Antibody substitutions at the surface of a bacterial GIY-YIG domain-containing protein

The surface that the antibody covers on this bacterial GIY-YIG domain-containing protein centres on a strand of mixed hydrophobic and charged residues. Around it lie the amino terminus, parts of several helices and a loop near the carboxyl terminus. Every structure and binding outcome described here comes from computation, and none from measurement.

The target sequence is: MYYLYILKSGEDNRLYIGQTKDVEKRLLRHNLGMVKATRNRRPFELIFCKEYVTRKDAVKIERYLKSLKGGVQFNEVLKRWGVAKW

The starting antibody Fv is: VH: QVQLQESGPGLVKPSETLSLTCTVSGGSYSINHYYWSWIRQHPGKGLEWIGYIFQSKLKLYNPSLKSRVTISVDTSKNQFSLKLSSVTAADTAVYYCAGRLVMPGEDSPERVDVWGQGTTVTVSS VL: DIQMTQSPSSLSASVGDRVTITCRASQSIFSDLNWYQQKPGKAPKLLIYAASYLKSGVPSRFSGSGSGTDFTLTISSLQPEDFATYYCQQDFQPPMAFGQGTKVEIK

Numbering runs sequentially along each chain rather than by an antibody scheme. Binder residues are always marked heavy or light, and unmarked residues belong to the target, whose central strand runs from E45 to Y52. Each variant is made from, and compared with, the best design so far.

1. The variant changes L to F at heavy position 60, V to E at heavy 102 and R to E at heavy 111. The leucine rests against W81 and G82, the valine against C49, and the arginine forms a salt bridge with E51. For this binder, the substitutions are predicted to hinder binding greatly. No reliable pose emerges, though placing a glutamate opposite E51 plausibly turns attraction into repulsion. The starting design is retained.

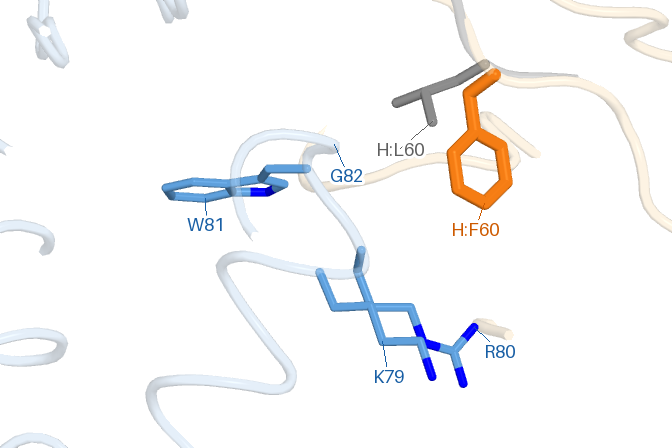
L to F at heavy 60, overlaid on the earlier pose near target K79, R80, W81 and G82, with the old side chain gray, the new one orange and target residues blue. Here and below, any dashes link polar atoms that lie close in one sampled model; only those that persist from model to model count as bonds in the text.

2. The substitutions are L to R at heavy position 101, D to F at light 32 and F to L at light 92. The leucine grazes E51, the aspartate pairs with K50, and the phenylalanine backbone hydrogen-bonds to W81. The binder is now expected to bind the target far less readily, and the variant is dropped. Its placement is too uncertain to assign contacts, but losing the charge partner of K50 may contribute.

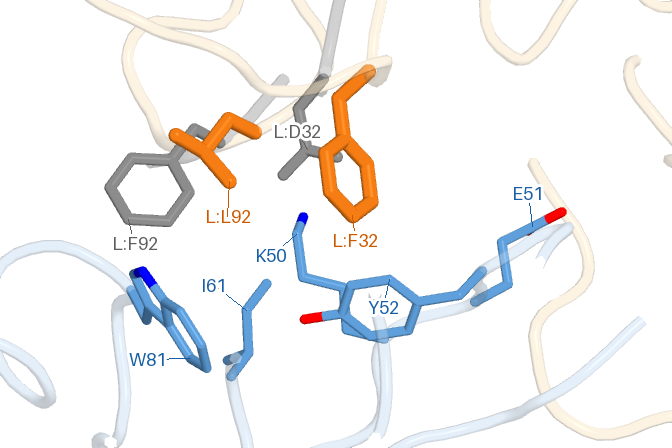
D to F at light 32 and F to L at light 92, with target K50, E51, Y52, I61 and W81.

3. This variant carries K to R at heavy position 57, L to N at heavy 58 and Q to E at light 93. The lysine forms a salt bridge with E45, the leucine touches G82, and the glutamine lies against R80. When binding is modelled, the combination helps, and it becomes the best design so far. Heavy R57 keeps the E45 bridge, and heavy N58 meets I47. Light E93 hydrogen-bonds to W81 and forms a salt bridge with R80, which light D1 gives up. An acid probably suits this spot beside R80, although its share cannot be separated from the others.

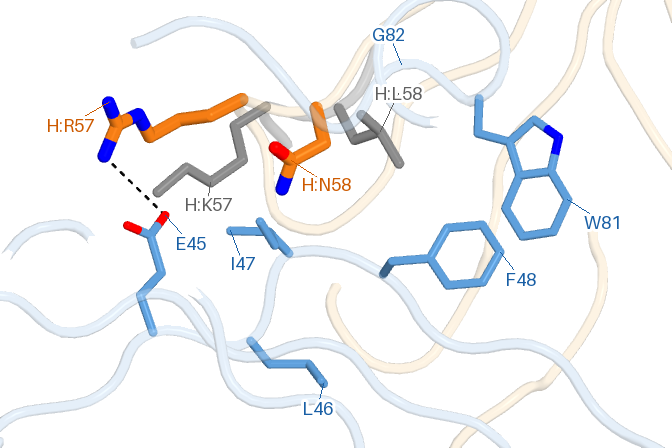
L to N at heavy 58 and K to R at heavy 57, with target E45 to F48, W81 and G82.

4. In CDR-H3, the variant changes P to G at heavy position 104, S to V at heavy 108 and P to T at heavy 109. The first proline rests on Y3, the serine brushes M1 and Y3, and the second proline brushes M1. Predicted binding to the target is higher, and all three are carried forward. Heavy G104 makes a main-chain hydrogen bond with V23, heavy V108 makes one with M1 while lying against it, and heavy T109 remains peripheral. The loop may now fit the target backbone better, offsetting the lost bond from heavy H33 to E24.

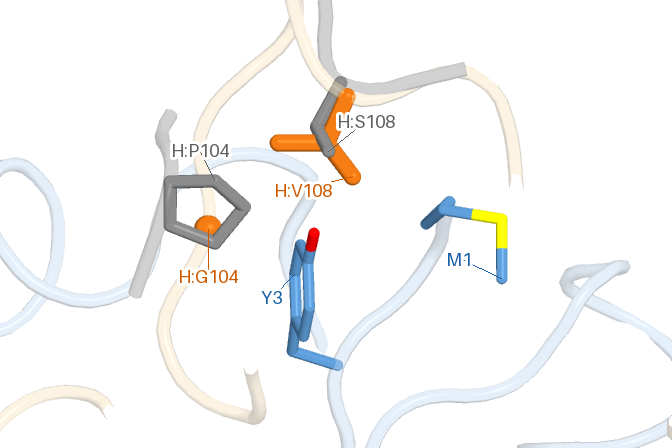
P to G at heavy 104 and S to V at heavy 108, with target M1 and Y3.

5. The sole substitution is L to K at heavy position 101, where the leucine only grazes E51. It would seem to leave predicted affinity lower, so leucine stays. The lysine likewise hardly reaches E51 and forms no salt bridge, a reminder that nearby opposite charges need not pair. The contacts do not explain the decline.

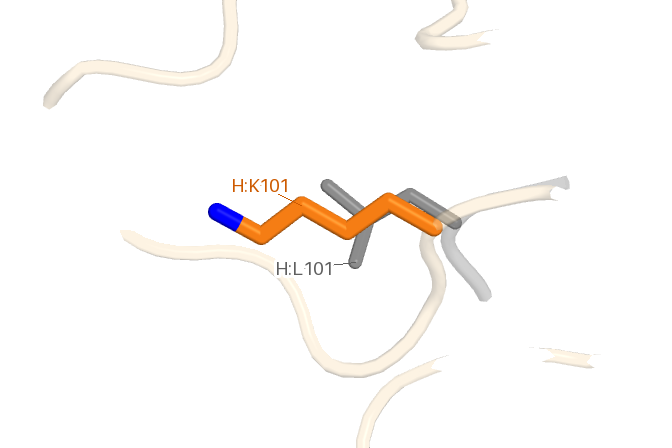
L to K at heavy 101, with no target residue near enough to be drawn.

6. The variant changes V to I at heavy position 112, which has no persistent contact with the target. This leaves computed affinity about as it is, and valine is kept. Isoleucine also stays out of the interface, which probably accounts for the indifference, although the light F92 backbone gains a hydrogen bond to K50.

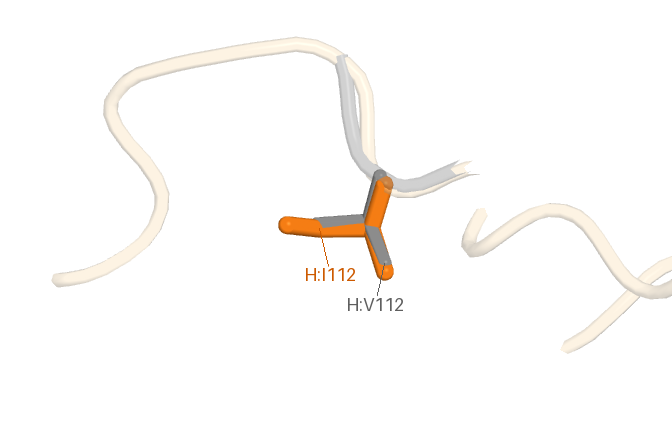
V to I at heavy 112, with no target residue near enough to be drawn.

7. The substitutions are Y to N at heavy position 52, G to R at heavy 105 and Y to R at light 49. Heavy Y52 hydrogen-bonds to the W81 backbone, the glycine skims Y3, K21 and D22, and light Y49 rests on V53. For this binder, the set is predicted to hinder binding severely and is discarded. Light R49 gains a salt bridge with E51, but heavy N52 loses steady contact, heavy R105 merely skims D22, and the bond from heavy V108 to M1 disappears. The new charge pair apparently cannot repay these losses.

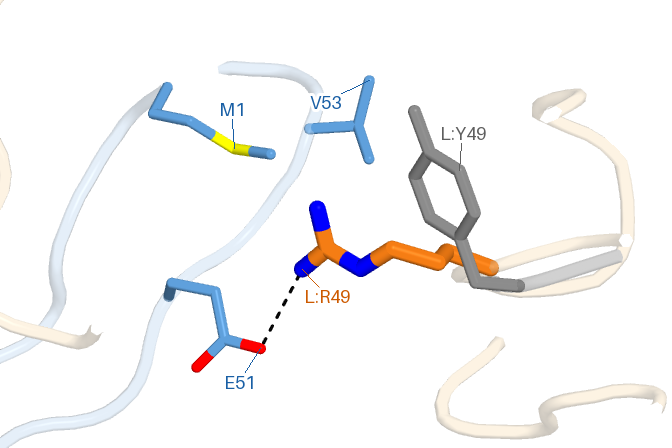
Y to R at light 49, with target M1, E51 and V53.

8. This variant changes only F to Y at light position 92, whose ring sits against I61, Y64 and W81. The modelled binder now binds the target less readily, so phenylalanine remains. Tyrosine keeps only the W81 contact, while light F30 leaves Y64 and light E93 loses its hydrogen bond to W81. The added hydroxyl probably fits poorly in this largely hydrophobic patch and unsettles its neighbours.

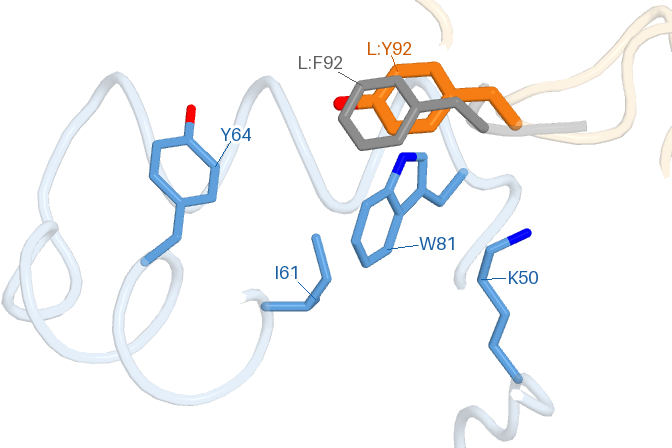
F to Y at light 92, with target K50, I61, Y64 and W81.

9. The variant combines N to V at heavy position 58, F to L at light 30 and Y to L at light 53. The asparagine hydrogen-bonds to the backbones of I47 and A84 and touches G82, the phenylalanine covers I61 and Y64, and the tyrosine meets V53. Evaluated computationally, the combination hurts binding and is set aside. Heavy V58 contacts F48, G82 and V83 without those bonds, light L30 only brushes K60 and I61, and light L53 still meets V53. Both the lost hydrogen bonds and the reduced cover of the helix may matter.

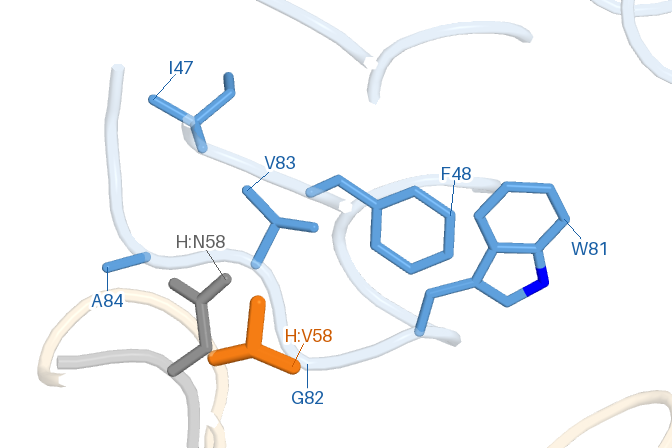
N to V at heavy 58, with target I47, F48 and W81 to A84.

10. The substitutions are V to L at heavy position 102, E to L at heavy 106 and D to G at light 32. The valine lightly touches Y3 and C49 to E51, the glutamate lies against K21, and the aspartate forms a salt bridge with K50. Predicted binding is much lower, and none is kept. Heavy L102 contacts C49 and heavy L106 stays on K21, but light G32 has no steady partner, and heavy Y35 loses its bond to the C49 backbone. As in variant 2, removing the acid opposite K50 is a likely, though unisolated, cause.

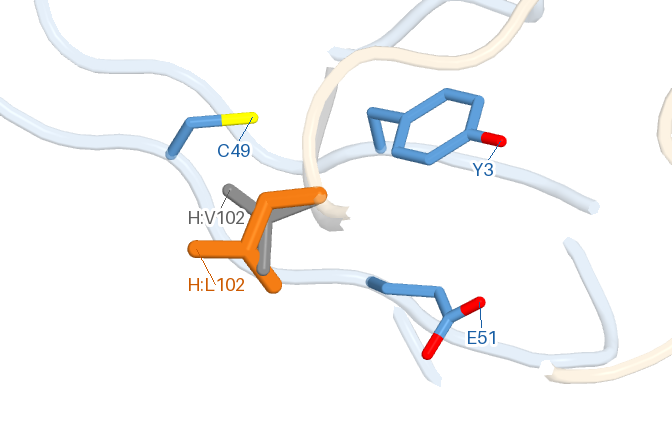
V to L at heavy 102, with target Y3, C49 and E51.

11. This variant changes N to L at heavy position 58, R to K at heavy 111 and E to Q at light 93, restoring two starting residues. The asparagine bonds to the I47 and A84 backbones, the arginine pairs with E51, and the glutamate engages R80 and W81. These substitutions would seem to leave computed affinity lower and are not adopted. Heavy K111 preserves the salt bridge with less packing, while heavy L58 and light Q93 simply rest against I47 and R80, respectively. The result is consistent with useful polar contacts at heavy 58 and light 93, though the lysine may also cost something.

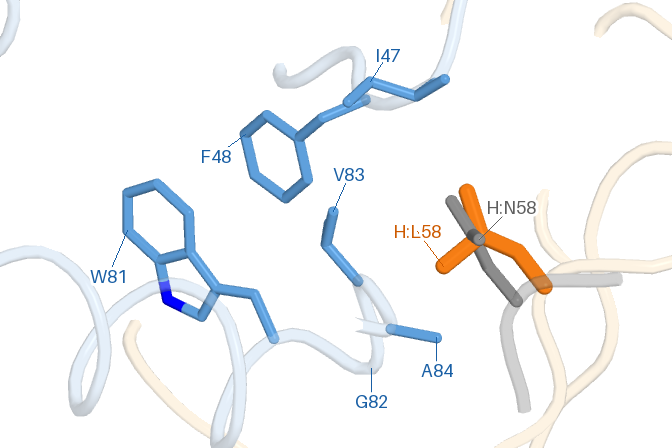
N to L at heavy 58, with target I47, F48 and W81 to A84.

12. The sole substitution is F to W at heavy position 54, where the phenylalanine lies against C49. It improves predicted affinity for the target and gives a new best design so far. Tryptophan spreads across L46, I47 and F48, while heavy H33 regains its hydrogen bond to E24 and heavy R57 meets A84. The larger ring probably covers this hydrophobic stretch of strand more fully.

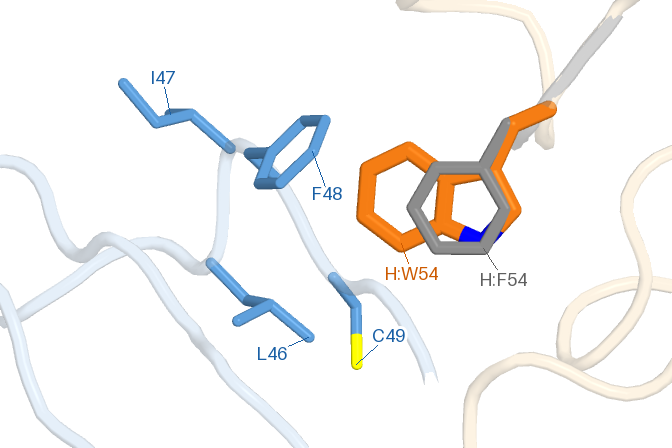
F to W at heavy 54, with target L46, I47, F48 and C49.

13. The variant changes N to Q at heavy position 58, R to T at heavy 100 and V to A at heavy 108. The asparagine bonds to the I47 and A84 backbones, the arginine pairs with E51 despite the like charge of nearby K50, and the valine lies against M1. For this binder, the set is expected to hinder binding and is dropped. Heavy Q58 bonds to the W81 backbone instead, heavy T100 has no steady contact, and heavy A108 retains only its main-chain bond to M1. Any relief from repulsion at K50 appears outweighed by the lost interactions.

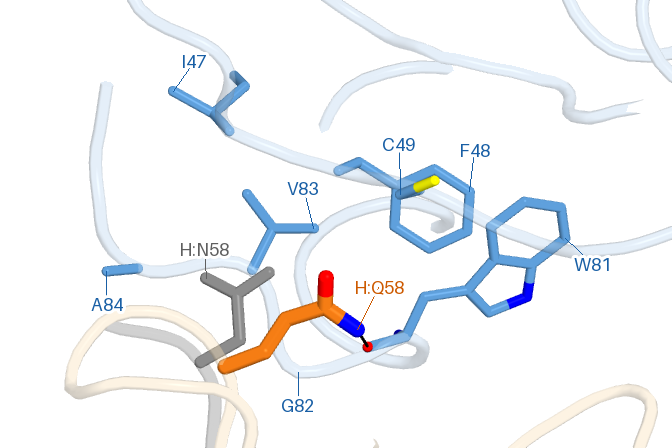
N to Q at heavy 58, with target I47 to C49 and W81 to A84.

14. The substitutions are V to F at heavy position 102, G to R at heavy 104 and Y to S at light 53. The valine skims Y3 and C49 to E51, the glycine bonds to the V23 backbone, and the tyrosine rests on V53. The binder is now predicted to bind far less readily, so the best design so far stands. Heavy F102 meets C49, and heavy R104 trades the V23 bond for a hydrogen bond to Y3 and a salt bridge with E51. Light S53 hardly reaches V53. Crowding in CDR-H3 and thinner cover of V53 are both plausible causes.

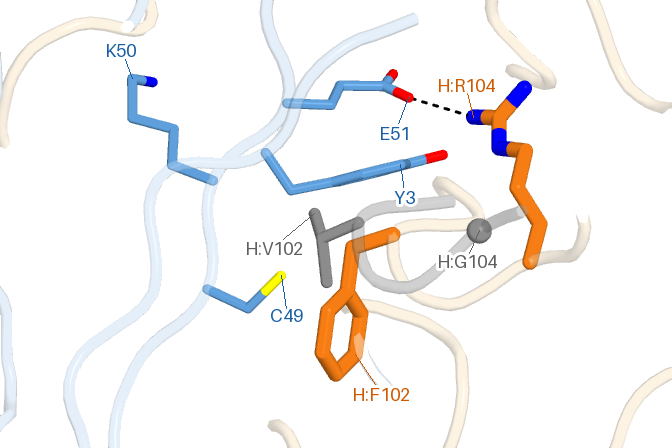
G to R at heavy 104 and V to F at heavy 102, with target Y3, C49, K50 and E51.

15. This variant carries Y to L at heavy position 35, E to L at heavy 110 and Y to K at light 49. Heavy Y35 hydrogen-bonds to the C49 backbone, the glutamate grazes M1, and light Y49 lies on V53. When binding is modelled, the combination hurts it greatly and is rejected. The complex cannot be placed with confidence, so the cause is uncertain, but a leucine side chain cannot supply the bond to C49.

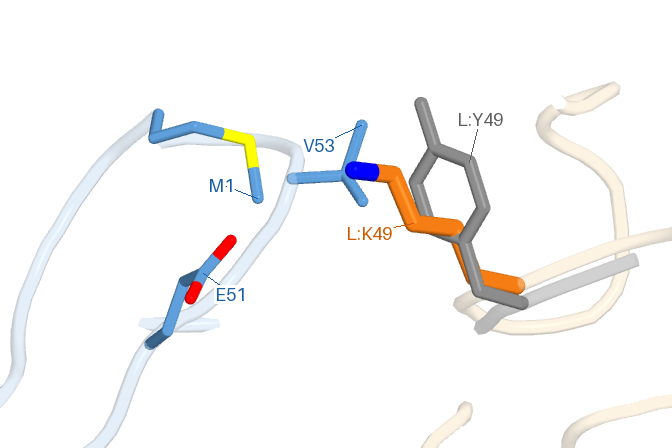
Y to K at light 49, with target M1, E51 and V53.

16. The variant changes G to S at heavy position 104, F to L at light 92 and P to L at light 94. The glycine bonds to the V23 backbone, the phenylalanine backbone bonds to K50, and both light residues rest on W81. Computed binding to the target is much lower, and the set is not kept. Heavy S104 bonds to Y3 instead of V23. Light L92 and light L94 make main-chain bonds to W81 and R80, respectively, but light E93 loses its hold on W81 and light F30 leaves Y64. The new bonds may reflect loops shifted into a poorer fit.

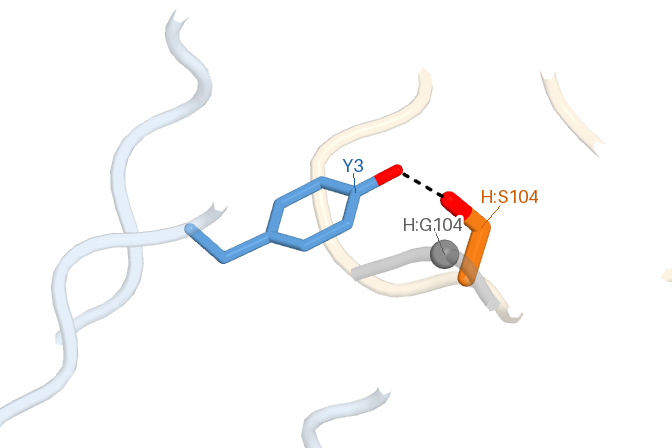
G to S at heavy 104, with target Y3.

The best design overall is variant 12, which is predicted to bind far better than the start and has a confidently modelled interface. It carries heavy R57, heavy N58 and light E93 from variant 3, heavy G104, heavy V108 and heavy T109 from variant 4, and its own heavy W54.

Its sequence is: VH: QVQLQESGPGLVKPSETLSLTCTVSGGSYSINHYYWSWIRQHPGKGLEWIGYIWQSRNKLYNPSLKSRVTISVDTSKNQFSLKLSSVTAADTAVYYCAGRLVMGGEDVTERVDVWGQGTTVTVSS VL: DIQMTQSPSSLSASVGDRVTITCRASQSIFSDLNWYQQKPGKAPKLLIYAASYLKSGVPSRFSGSGSGTDFTLTISSLQPEDFATYYCQQDFEPPMAFGQGTKVEIK

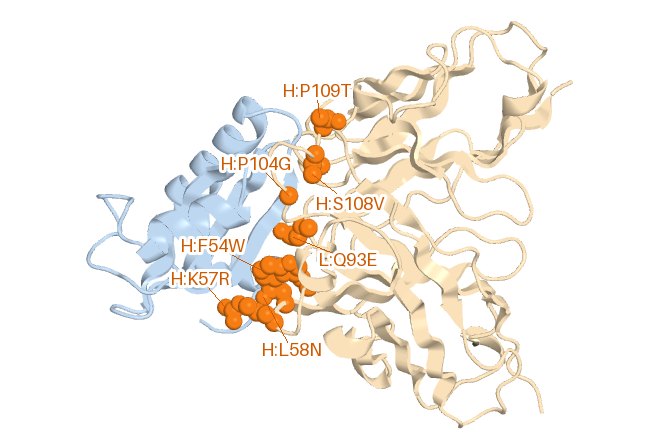
The final complex, with the target pale blue, the binder pale orange and side chains that differ from the start shown as orange spheres.

The predictions favor a binder that covers the target's hydrophobic patches with aromatic rings. Single substitutions give the firmest evidence: tryptophan is preferred to phenylalanine at heavy 54, over L46 to F48, and phenylalanine to tyrosine at light 92, beside W81. Grouped substitutions lend weaker support to light F30 on I61 and Y64, light P94 on W81, and tyrosines at light 49 and light 53 on V53.

With the same caution, the predictions favor hydrogen bonds to the target backbone and matched charges. The bonds come from tyrosines at heavy 35 and heavy 52, asparagine at heavy 58, and the main chain of glycine at heavy 104 and valine at heavy 108. Basic residues at heavy 57, heavy 100 and heavy 111 answer E45 and E51, while acids at light 32 and light 93 answer K50 and R80. The models argue against removing or reversing these charges, placing lysine at heavy 101, adding a side chain at heavy 104, or exchanging the contacting aromatic rings for smaller or charged side chains, even where a new contact appears in return.